Designing a minibinder against RlpA

The target is a probable endolytic peptidoglycan transglycosylase, RlpA, from Rubrobacteraceae, and the sequence used here may cover just one domain. The binding site consists mostly of loops, which mix aromatic and charged side chains with stretches of accessible backbone.

The target sequence: MVAGLMVFSLAAFSNEAQAEPVVASWYGPGFEGALTASGEPFNPYAYTAAHPYLPFGTQLQVCYQGCVVVTVNDRGPFVGGRGLDLSQAAAQAIGLTGPGVAVVDAQVVGQQPYAATY

The starting design, a 79-residue minibinder: QYNNENYRLVYKLIPAEDIVVVELREKEEDGYWDPVATAIYKLYEDSFEFIEATDPEGYLSEEDYEEIEDRIQEYIESR

The predicted pose of the binder on its target:
């Protein structure tokens, strides 16, 4: 019995390099002048993502019909049942633009320095 | 109400679902722009429909929603 709880704890702590399924969509160019939550302008041609809570600069490998590494630079999605919104370029790279919304595998693979202190 | 350097409205288009997510963002001391209220609208060919808003602190007034909806209508008419 005690060993079973230890197994659960080990699985709960091993989240680096683990892919987890998440419902993802993508957002295209919004209305003019939209800034991301990190303070960068949204760039539909960069490989970026919005995530509800991962630190800005987190790098995620996102896989569906292909794989891409994106950098978290924005917050959201705020549509219920979603866990990740990709830039247009990232969605195109993994084949998400056709179906528009799908379950993808997302895996933290690194962290870039991110300094938006102004 | 959103014409100062500490608040911005951001309009995100989600093409696959034909929605716009409107975020009121507040600038924080670390330079990041945290969303503090949201409103979601469904887009149609020449109109829109309010779906929901999340604003527990009451940042958005009735006049703010009128401004938001005018901007959404302008987008629909210009696309």
């Amino acid at each position: 019995m005690v060993a079973g709880l230890m197994v659960f704890s080990l699985a709960a702590f091993s989240n680096e390099a683990q892919a987890e399924p998440v419902v993802a969509s993508w957002y295209g160019p919004g209305f003019e002048g939209a800034l991301t939550a990190s303070g960068e302008p949204f760039n539909p041609y960069a490989y970026t993502a919005a995530h509800p809570y991962l630190p800005f600069g987190t790098q995620l490998q996102v896989c569906y019909q292909g794989c891409v590494v994106v950098t978290v630079n924005d917050r959201g999605p705020f549509v219920g049942g979603r866990g990740l919104d990709l830039s247009q370029a990232a969605a195109q790279a993994i084949g998400l633009t056709g179906p528009g919304v799908a379950v993808v595998d997302a895996q933290v693979v690194g962290q870039q320095p991110y300094a938006a202190t102004y | 109400q959103y014409n100062n350097e500490n608040y911005r409205l951001v309009y995100k288009l989600i093409p696959a679902e034909d929605i716009v997510v409107v975020e009121l963002r507040e600038k924080e001391e670390d330079g990041y722009w945290d969303p503090v209220a949201t409103a979601i609208y469904k887009l149609y060919e020449d109109s829109f429909e309010f779906i929901e808003a999340t604003d527990p602190e009451g940042y958005l007034s009735e006049e703010d929603y009128e401004e938001i909806e005018d901007r959404i209508q302008e987008y629909i008419e210009s696309r």

All structures and effects on binding here are a prediction model's educated guesses, not measurements. Each round makes one or two swaps in the binder and compares the result with the running best, which is initially the starting design.

True or false: p.Lys12Met changes binding very little? False; predicted binding deteriorates sharply. Lys12, on the binder's first strand, rests against target Tyr27, forms a salt bridge with target Asp74 and hydrogen-bonds to the backbone of target Arg75. Methionine has a similar reach but no charged tip for either polar interaction, which probably explains why the variant cannot be placed reliably on the target. Lysine stays.

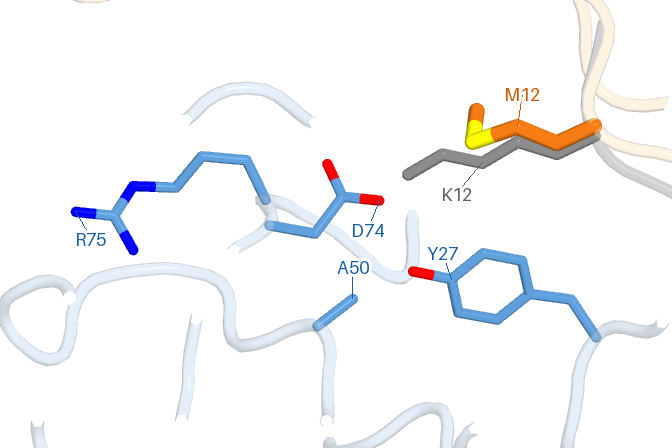
The p.Lys12Met variant is overlaid on the earlier pose, with the old side chain gray, the new one orange, and target Tyr27, Ala50, Asp74 and Arg75 blue. Here and below, any dashes link polar atoms that lie close in one sampled model; the description keeps to bonds found in a majority of the models.

What happens to binding with p.Ile14His? Predicted binding increases greatly. On the first strand, histidine keeps isoleucine's contact with target Tyr27 and adds a hydrogen bond to the backbone of target Trp26, while a few contacts shift elsewhere. A ring that can both pack and hydrogen-bond seems to suit this spot better than plain hydrocarbon. This variant becomes the running best.

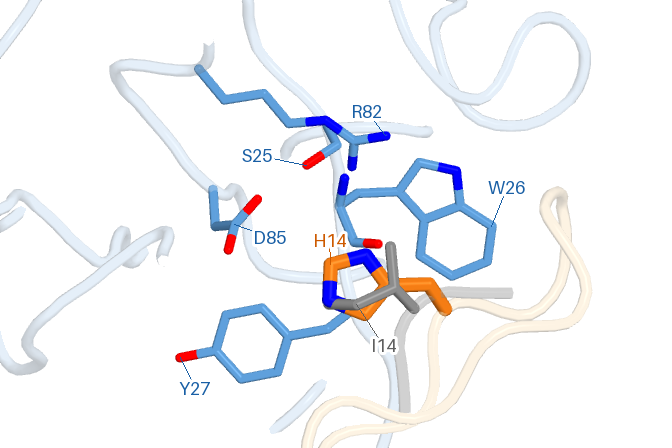
The p.Ile14His swap is shown with target Ser25, Trp26, Tyr27, Arg82 and Asp85.

Does p.Leu13Val/p.Gln73Glu affect how the binder binds? It doesn't appear to in the prediction. Binder residue 13 hydrogen-bonds to target Gly28 backbone to backbone, and valine preserves that link while touching target Phe31. Position 73, on the binder's helix, has no lasting target contact in either form. Neither swap is kept.

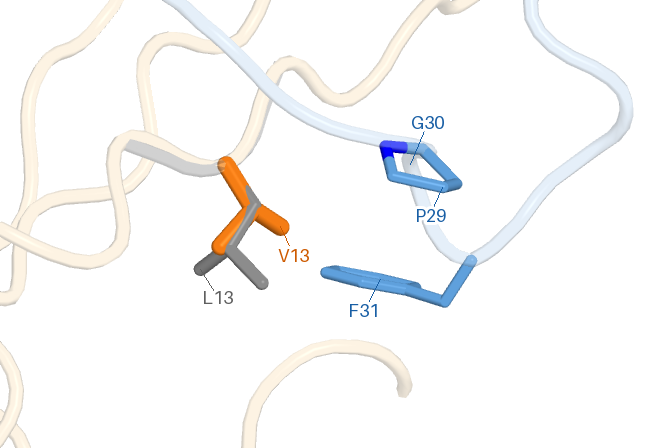
The p.Leu13Val swap appears beside target Pro29, Gly30 and Phe31.

Would p.Glu17Gln/p.Tyr32Glu tighten or loosen the grip? Loosen it considerably, the model predicts. In a binder loop, Gln17 gives up glutamate's salt bridge to target Arg82, though it gains a hydrogen bond to the backbone of target Gly100. On the third strand, Glu32 still touches target Phe56 but loses tyrosine's contacts with target Ser38 and Ala116. Either loss could matter, and both swaps are dropped.

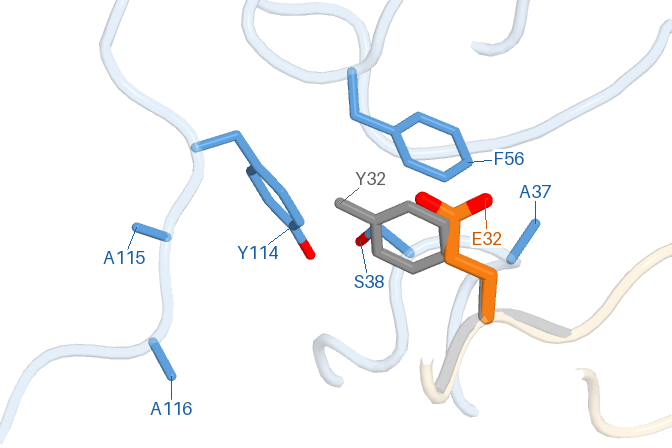
The p.Tyr32Glu swap is drawn with target Ala37, Ser38, Phe56, Tyr114, Ala115 and Ala116.

Would p.Tyr75Ile strengthen the grip? No, modelled binding stays roughly where it was. The binder's helix loses the contact between Tyr75 and target Phe31, but packing around that ring rearranges: binder Val10 and Lys12 now touch it, while binder Tyr11 and Val20 no longer do. The new contacts may make up for the old. The running best is unchanged.

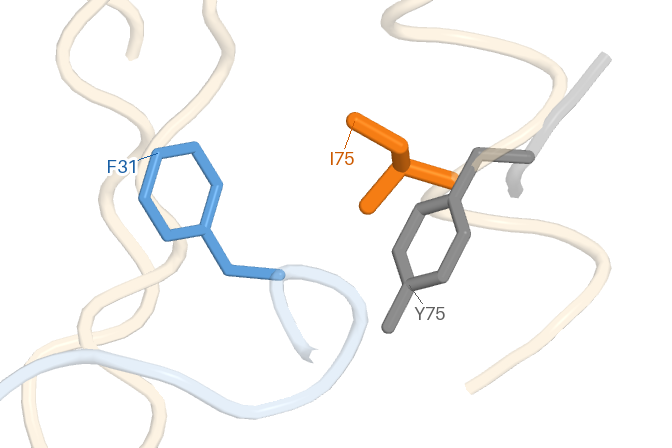
The p.Tyr75Ile swap is shown with target Phe31.

Does the p.Leu9Ser variant bind more tightly than the running best? No, computed binding is essentially unchanged. Leu9, on the first strand, only grazes target Glu32 and Gly33, so a small polar serine that makes no steady contact seems to sacrifice little. The swap is not kept.

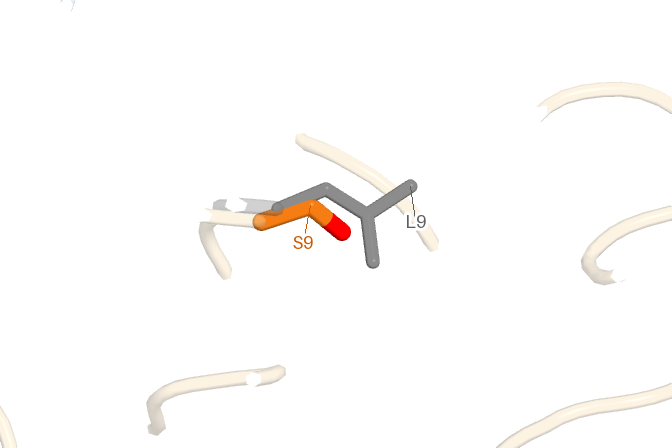
The p.Leu9Ser swap has no target residue near enough to draw.

True or false: p.Trp33Val makes little difference? False; predicted binding deteriorates. Trp33, on the third strand, lies against target Ala37 and shares a backbone hydrogen bond with it. Valine keeps neither interaction, and binder Arg8 and Arg25 also lose contacts with target Leu35. The large ring may hold the two backbones together along this target loop. Tryptophan stays.

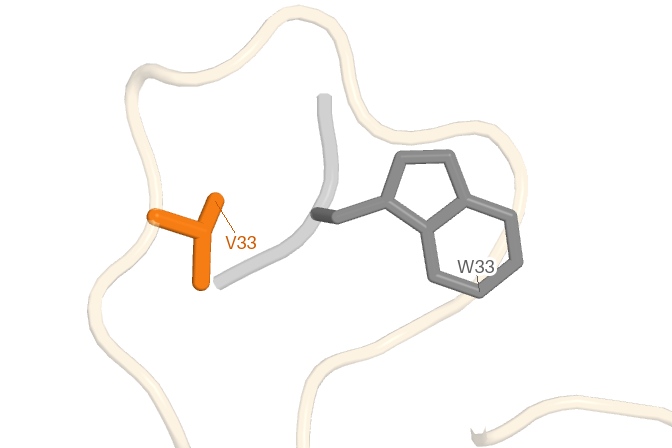
For p.Trp33Val, the old binder is overlaid on the new pose, with no target residue near enough to draw.

What happens if p.Glu17Ala/p.Lys27Tyr is introduced? Predicted binding falls steeply. Alanine in the binder's loop loses both the salt bridge to target Arg82 and the packing against target Val101. Lys27, on the second strand, merely brushes target Tyr118, and its replacement makes no steady contact. Position 17 is the likelier cause, although paired swaps cannot prove it. Both are discarded.

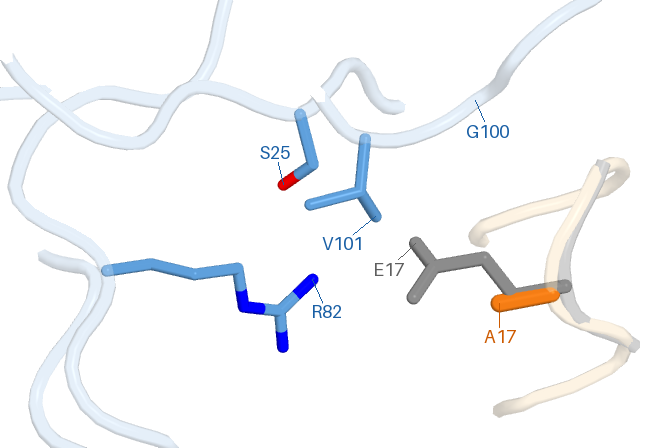
The p.Glu17Ala swap appears with target Ser25, Arg82, Gly100 and Val101.

Does p.Ile72Val affect binding? Apparently not, according to the model. Both isoleucine and valine at this helix position only skim target Phe31, so trimming one carbon leaves the interface much as it was. The running best keeps isoleucine.

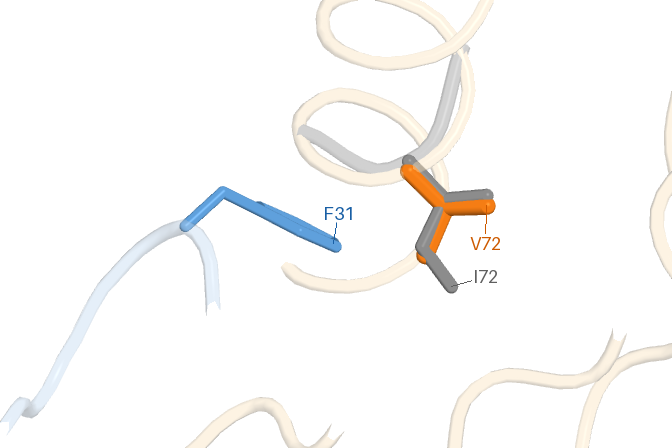
The p.Ile72Val swap is drawn beside target Phe31.

Would p.Leu9Asn/p.Glu23Asn tighten or loosen the grip? It is predicted to tighten it. Binder Asn9 makes no steady target contact, and Asn23, on the second strand, lies against target Phe78 as glutamate did. The gains appear elsewhere, as hydrogen bonds from binder His14 to target Asp85 and from binder Arg25 to the backbone of target Arg75. Removing a negative charge beside an aromatic ring may help, but neither swap can take sole credit. Both carry forward into the new running best.

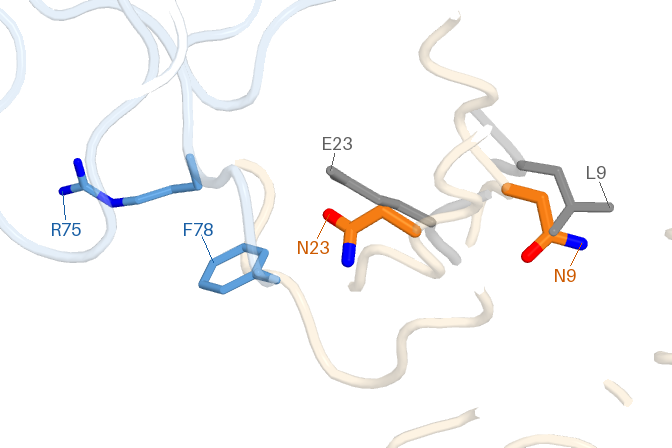
The p.Leu9Asn/p.Glu23Asn swaps are shown with target Arg75 and Phe78.

Would p.Tyr32Thr strengthen the binder's hold? No, predicted binding stays about level. Threonine touches target Ser38 and Phe56 just as tyrosine does, suggesting that this third-strand position can do without an aromatic ring. The swap is not adopted.

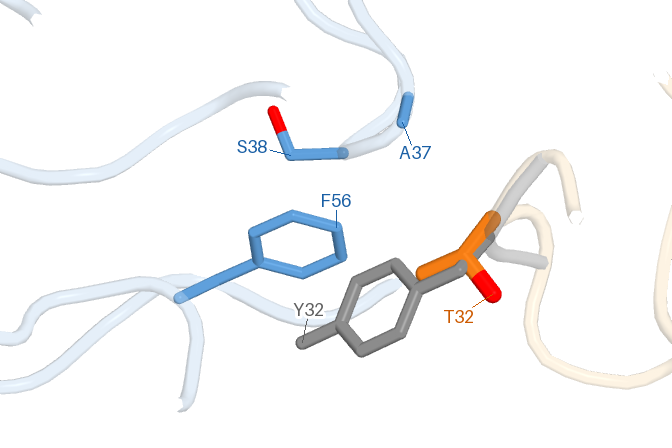
The p.Tyr32Thr swap appears with target Ala37, Ser38 and Phe56.

Does p.Ala16Trp/p.Tyr75Leu bind more tightly than the running best? No, predicted binding is far weaker. Binder Ala16 sits in a loop against target Trp26, and binder Tyr75 meets target Phe31; after the swaps, the model finds no convincing arrangement for the complex. Since position 75 tolerated isoleucine earlier, crowding by the bulky Trp16 is the more plausible explanation. Neither swap stays.

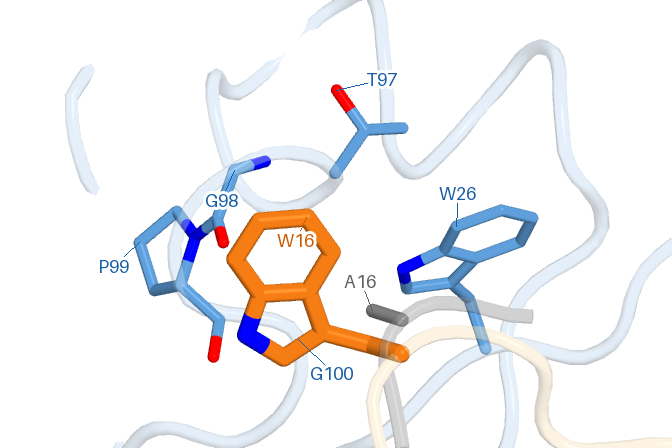
The p.Ala16Trp swap is drawn with target Trp26, Thr97, Gly98, Pro99 and Gly100.

True or false: p.Ile72Val/p.Tyr75Trp leaves binding much the same? False; computed binding gets worse. On the binder's helix, Val72 still skims target Phe31 and Trp75 still rests against it, while the bond from binder His14 to target Asp85 disappears. Valine alone was harmless earlier, which points toward tryptophan, but the local contacts don't explain the decline. The pair is dropped.

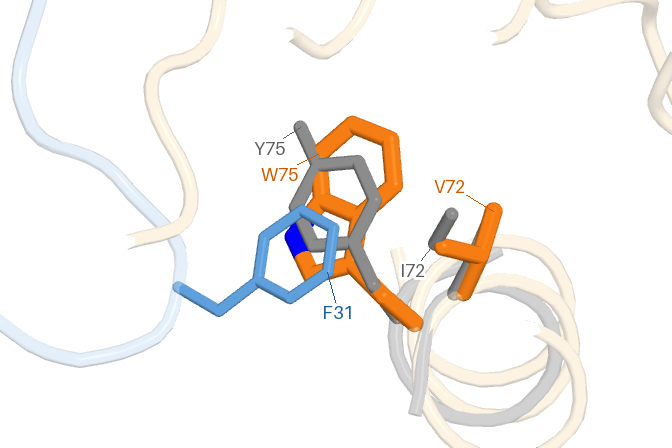
The p.Ile72Val/p.Tyr75Trp swaps are shown with target Phe31.

What does p.Lys12Phe/p.Leu13Tyr do to binding? Predicted binding drops a long way. No reliable bound structure emerges, so only the old contacts offer clues. Phenylalanine cannot reproduce lysine's polar links to target Asp74 and Arg75, the same shortcoming methionine has. Tyrosine may also be too large where leucine fits against target Gly30 and Phe31. The running best stands.

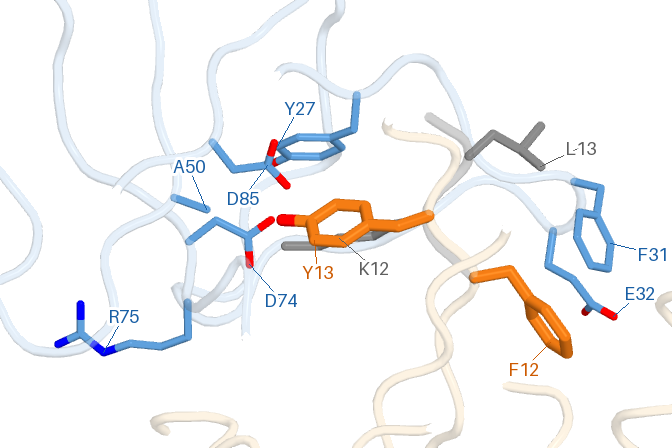
The p.Lys12Phe/p.Leu13Tyr variant is overlaid on the earlier pose with target Tyr27, Phe31, Glu32, Ala50, Asp74, Arg75 and Asp85.

Does p.Tyr11Arg/p.Ile19Phe affect binding? It seems to: modelled binding weakens severely. Tyr11, on the first strand, lies against target Phe31 and Glu32, while Ile19, on the second, just reaches target Arg82. The variant's placement is too uncertain to read new contacts from. Lost aromatic packing, added bulk or both could be responsible, and neither swap is kept.

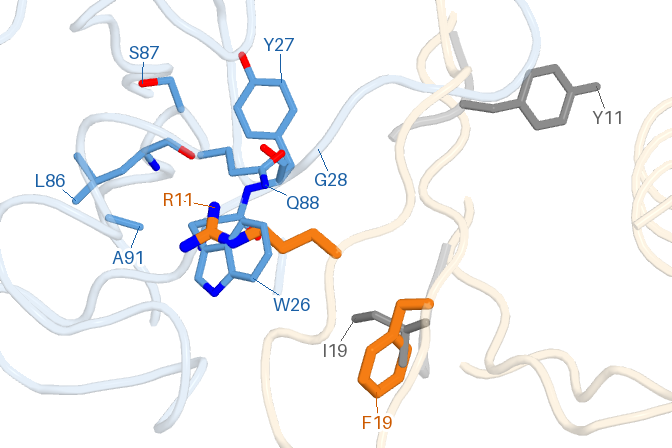
The p.Tyr11Arg/p.Ile19Phe variant is overlaid on the earlier pose with target Trp26, Tyr27, Gly28, Leu86, Ser87, Gln88 and Ala91.

Would p.Val21Ala tighten or loosen the grip? Loosen it, by the model's estimate. Val21, on the second strand, makes only glancing contact with target Pro77 and Val79. Alanine loses even that, and binder Ile40 also parts from target Val79. The valine may therefore support a small hydrophobic patch despite its light touch, and it stays.

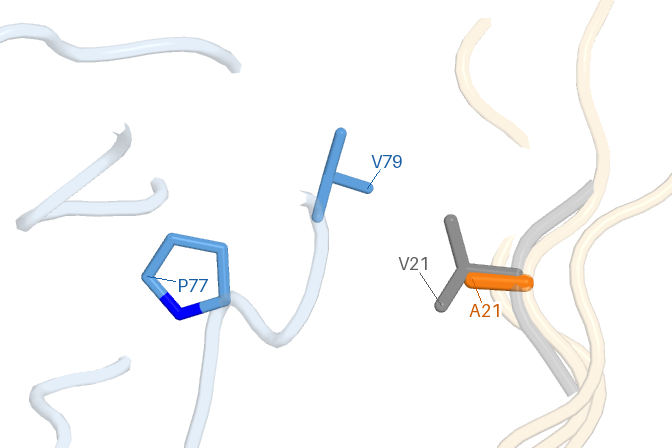
The p.Val21Ala swap appears beside target Pro77 and Val79.

Would p.Glu17His strengthen the grip? No, it greatly weakens predicted binding. Histidine touches target Gly100 and Val101 but loses the salt bridge to target Arg82, and nearby binder residues Leu13, His14 and Ala16 shed contacts too. This single swap isolates position 17 and, together with the glutamine and alanine variants, suggests that the negative charge is what matters. Glutamate stays.

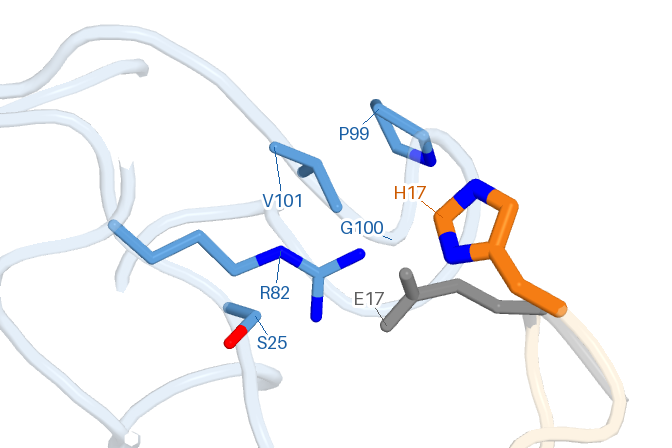
The p.Glu17His swap is drawn with target Ser25, Arg82, Pro99, Gly100 and Val101.

Does p.Asn23Val bind more tightly than the running best? No, predicted binding is essentially unchanged. Valine keeps the contact with target Phe78. The two hydrogen bonds gained with p.Leu9Asn/p.Glu23Asn vanish, while binder Val21 and Arg25 pick up packing against target Phe78 and Thr36, respectively. Those bonds thus seem dispensable, or at least replaceable. Asparagine is retained.

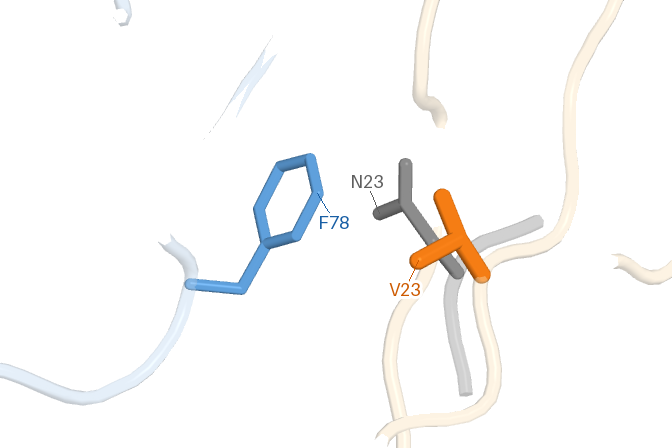
The p.Asn23Val swap is shown beside target Phe78.

True or false: p.Pro15Met changes binding very little? False; predicted binding deteriorates badly. Pro15 rests against target Trp26, and with methionine the model cannot settle on a trustworthy complex. Proline's rigid ring probably shapes the binder loop between His14 and Glu17, something a long, flexible side chain cannot do. Proline stays.

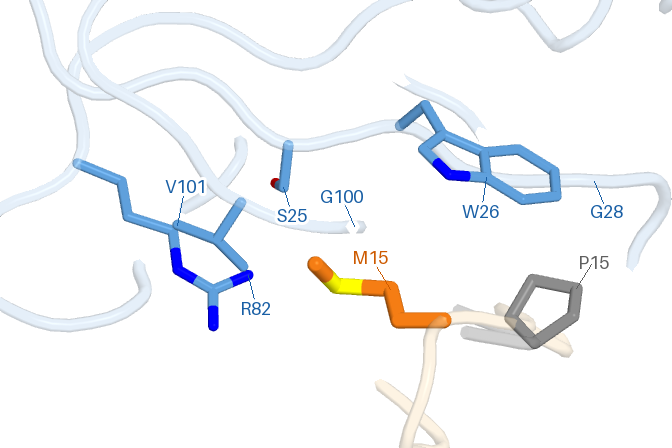
The p.Pro15Met variant is overlaid on the earlier pose with target Ser25, Trp26, Gly28, Arg82, Gly100 and Val101.

The best design overall carries p.Leu9Asn/p.Ile14His/p.Glu23Asn. It is predicted to bind far better than the starting design, and its interface is modelled with confidence.

Its sequence: QYNNENYRNVYKLHPAEDIVVVNLREKEEDGYWDPVATAIYKLYEDSFEFIEATDPEGYLSEEDYEEIEDRIQEYIESR

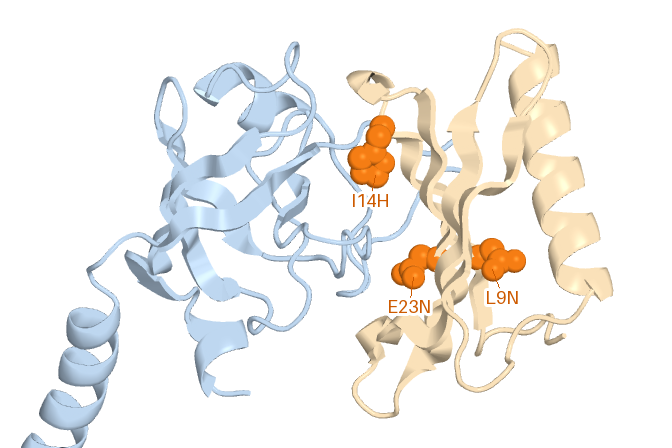
The final complex shows the target in pale blue and the binder in pale orange, with side chains that differ from the start as orange spheres.

So what does this target want from a binder? The predictions favor a closely fitted first strand and adjoining loop. That means a positive Lys12 for target Asp74, a negative Glu17 for target Arg82, and a His14 that can pack against target Tyr27 while offering hydrogen bonds. Binder Pro15 and a small Ala16 fit against target Trp26. Binder position 13 pairs with target Gly28 through its backbone and accepts leucine or valine.

Farther along the binder, the predictions favor a large Trp33 against target Ala37, valine over alanine at position 21, and probably an uncharged residue at 23 beside target Phe78. Binder Arg25 also forms a salt bridge with target Asp74, though no swap tests it. There is more freedom at binder positions 9 and 72, while 32 accepts threonine and 75 accepts isoleucine.

The changes to avoid, on these predictions, are removing the charge at binder position 12 or 17, giving up the proline at 15, and shrinking 21 or 33. Tryptophan at 16 or 75, arginine at 11 and phenylalanine at 19 also look risky, though that evidence comes only from paired swaps.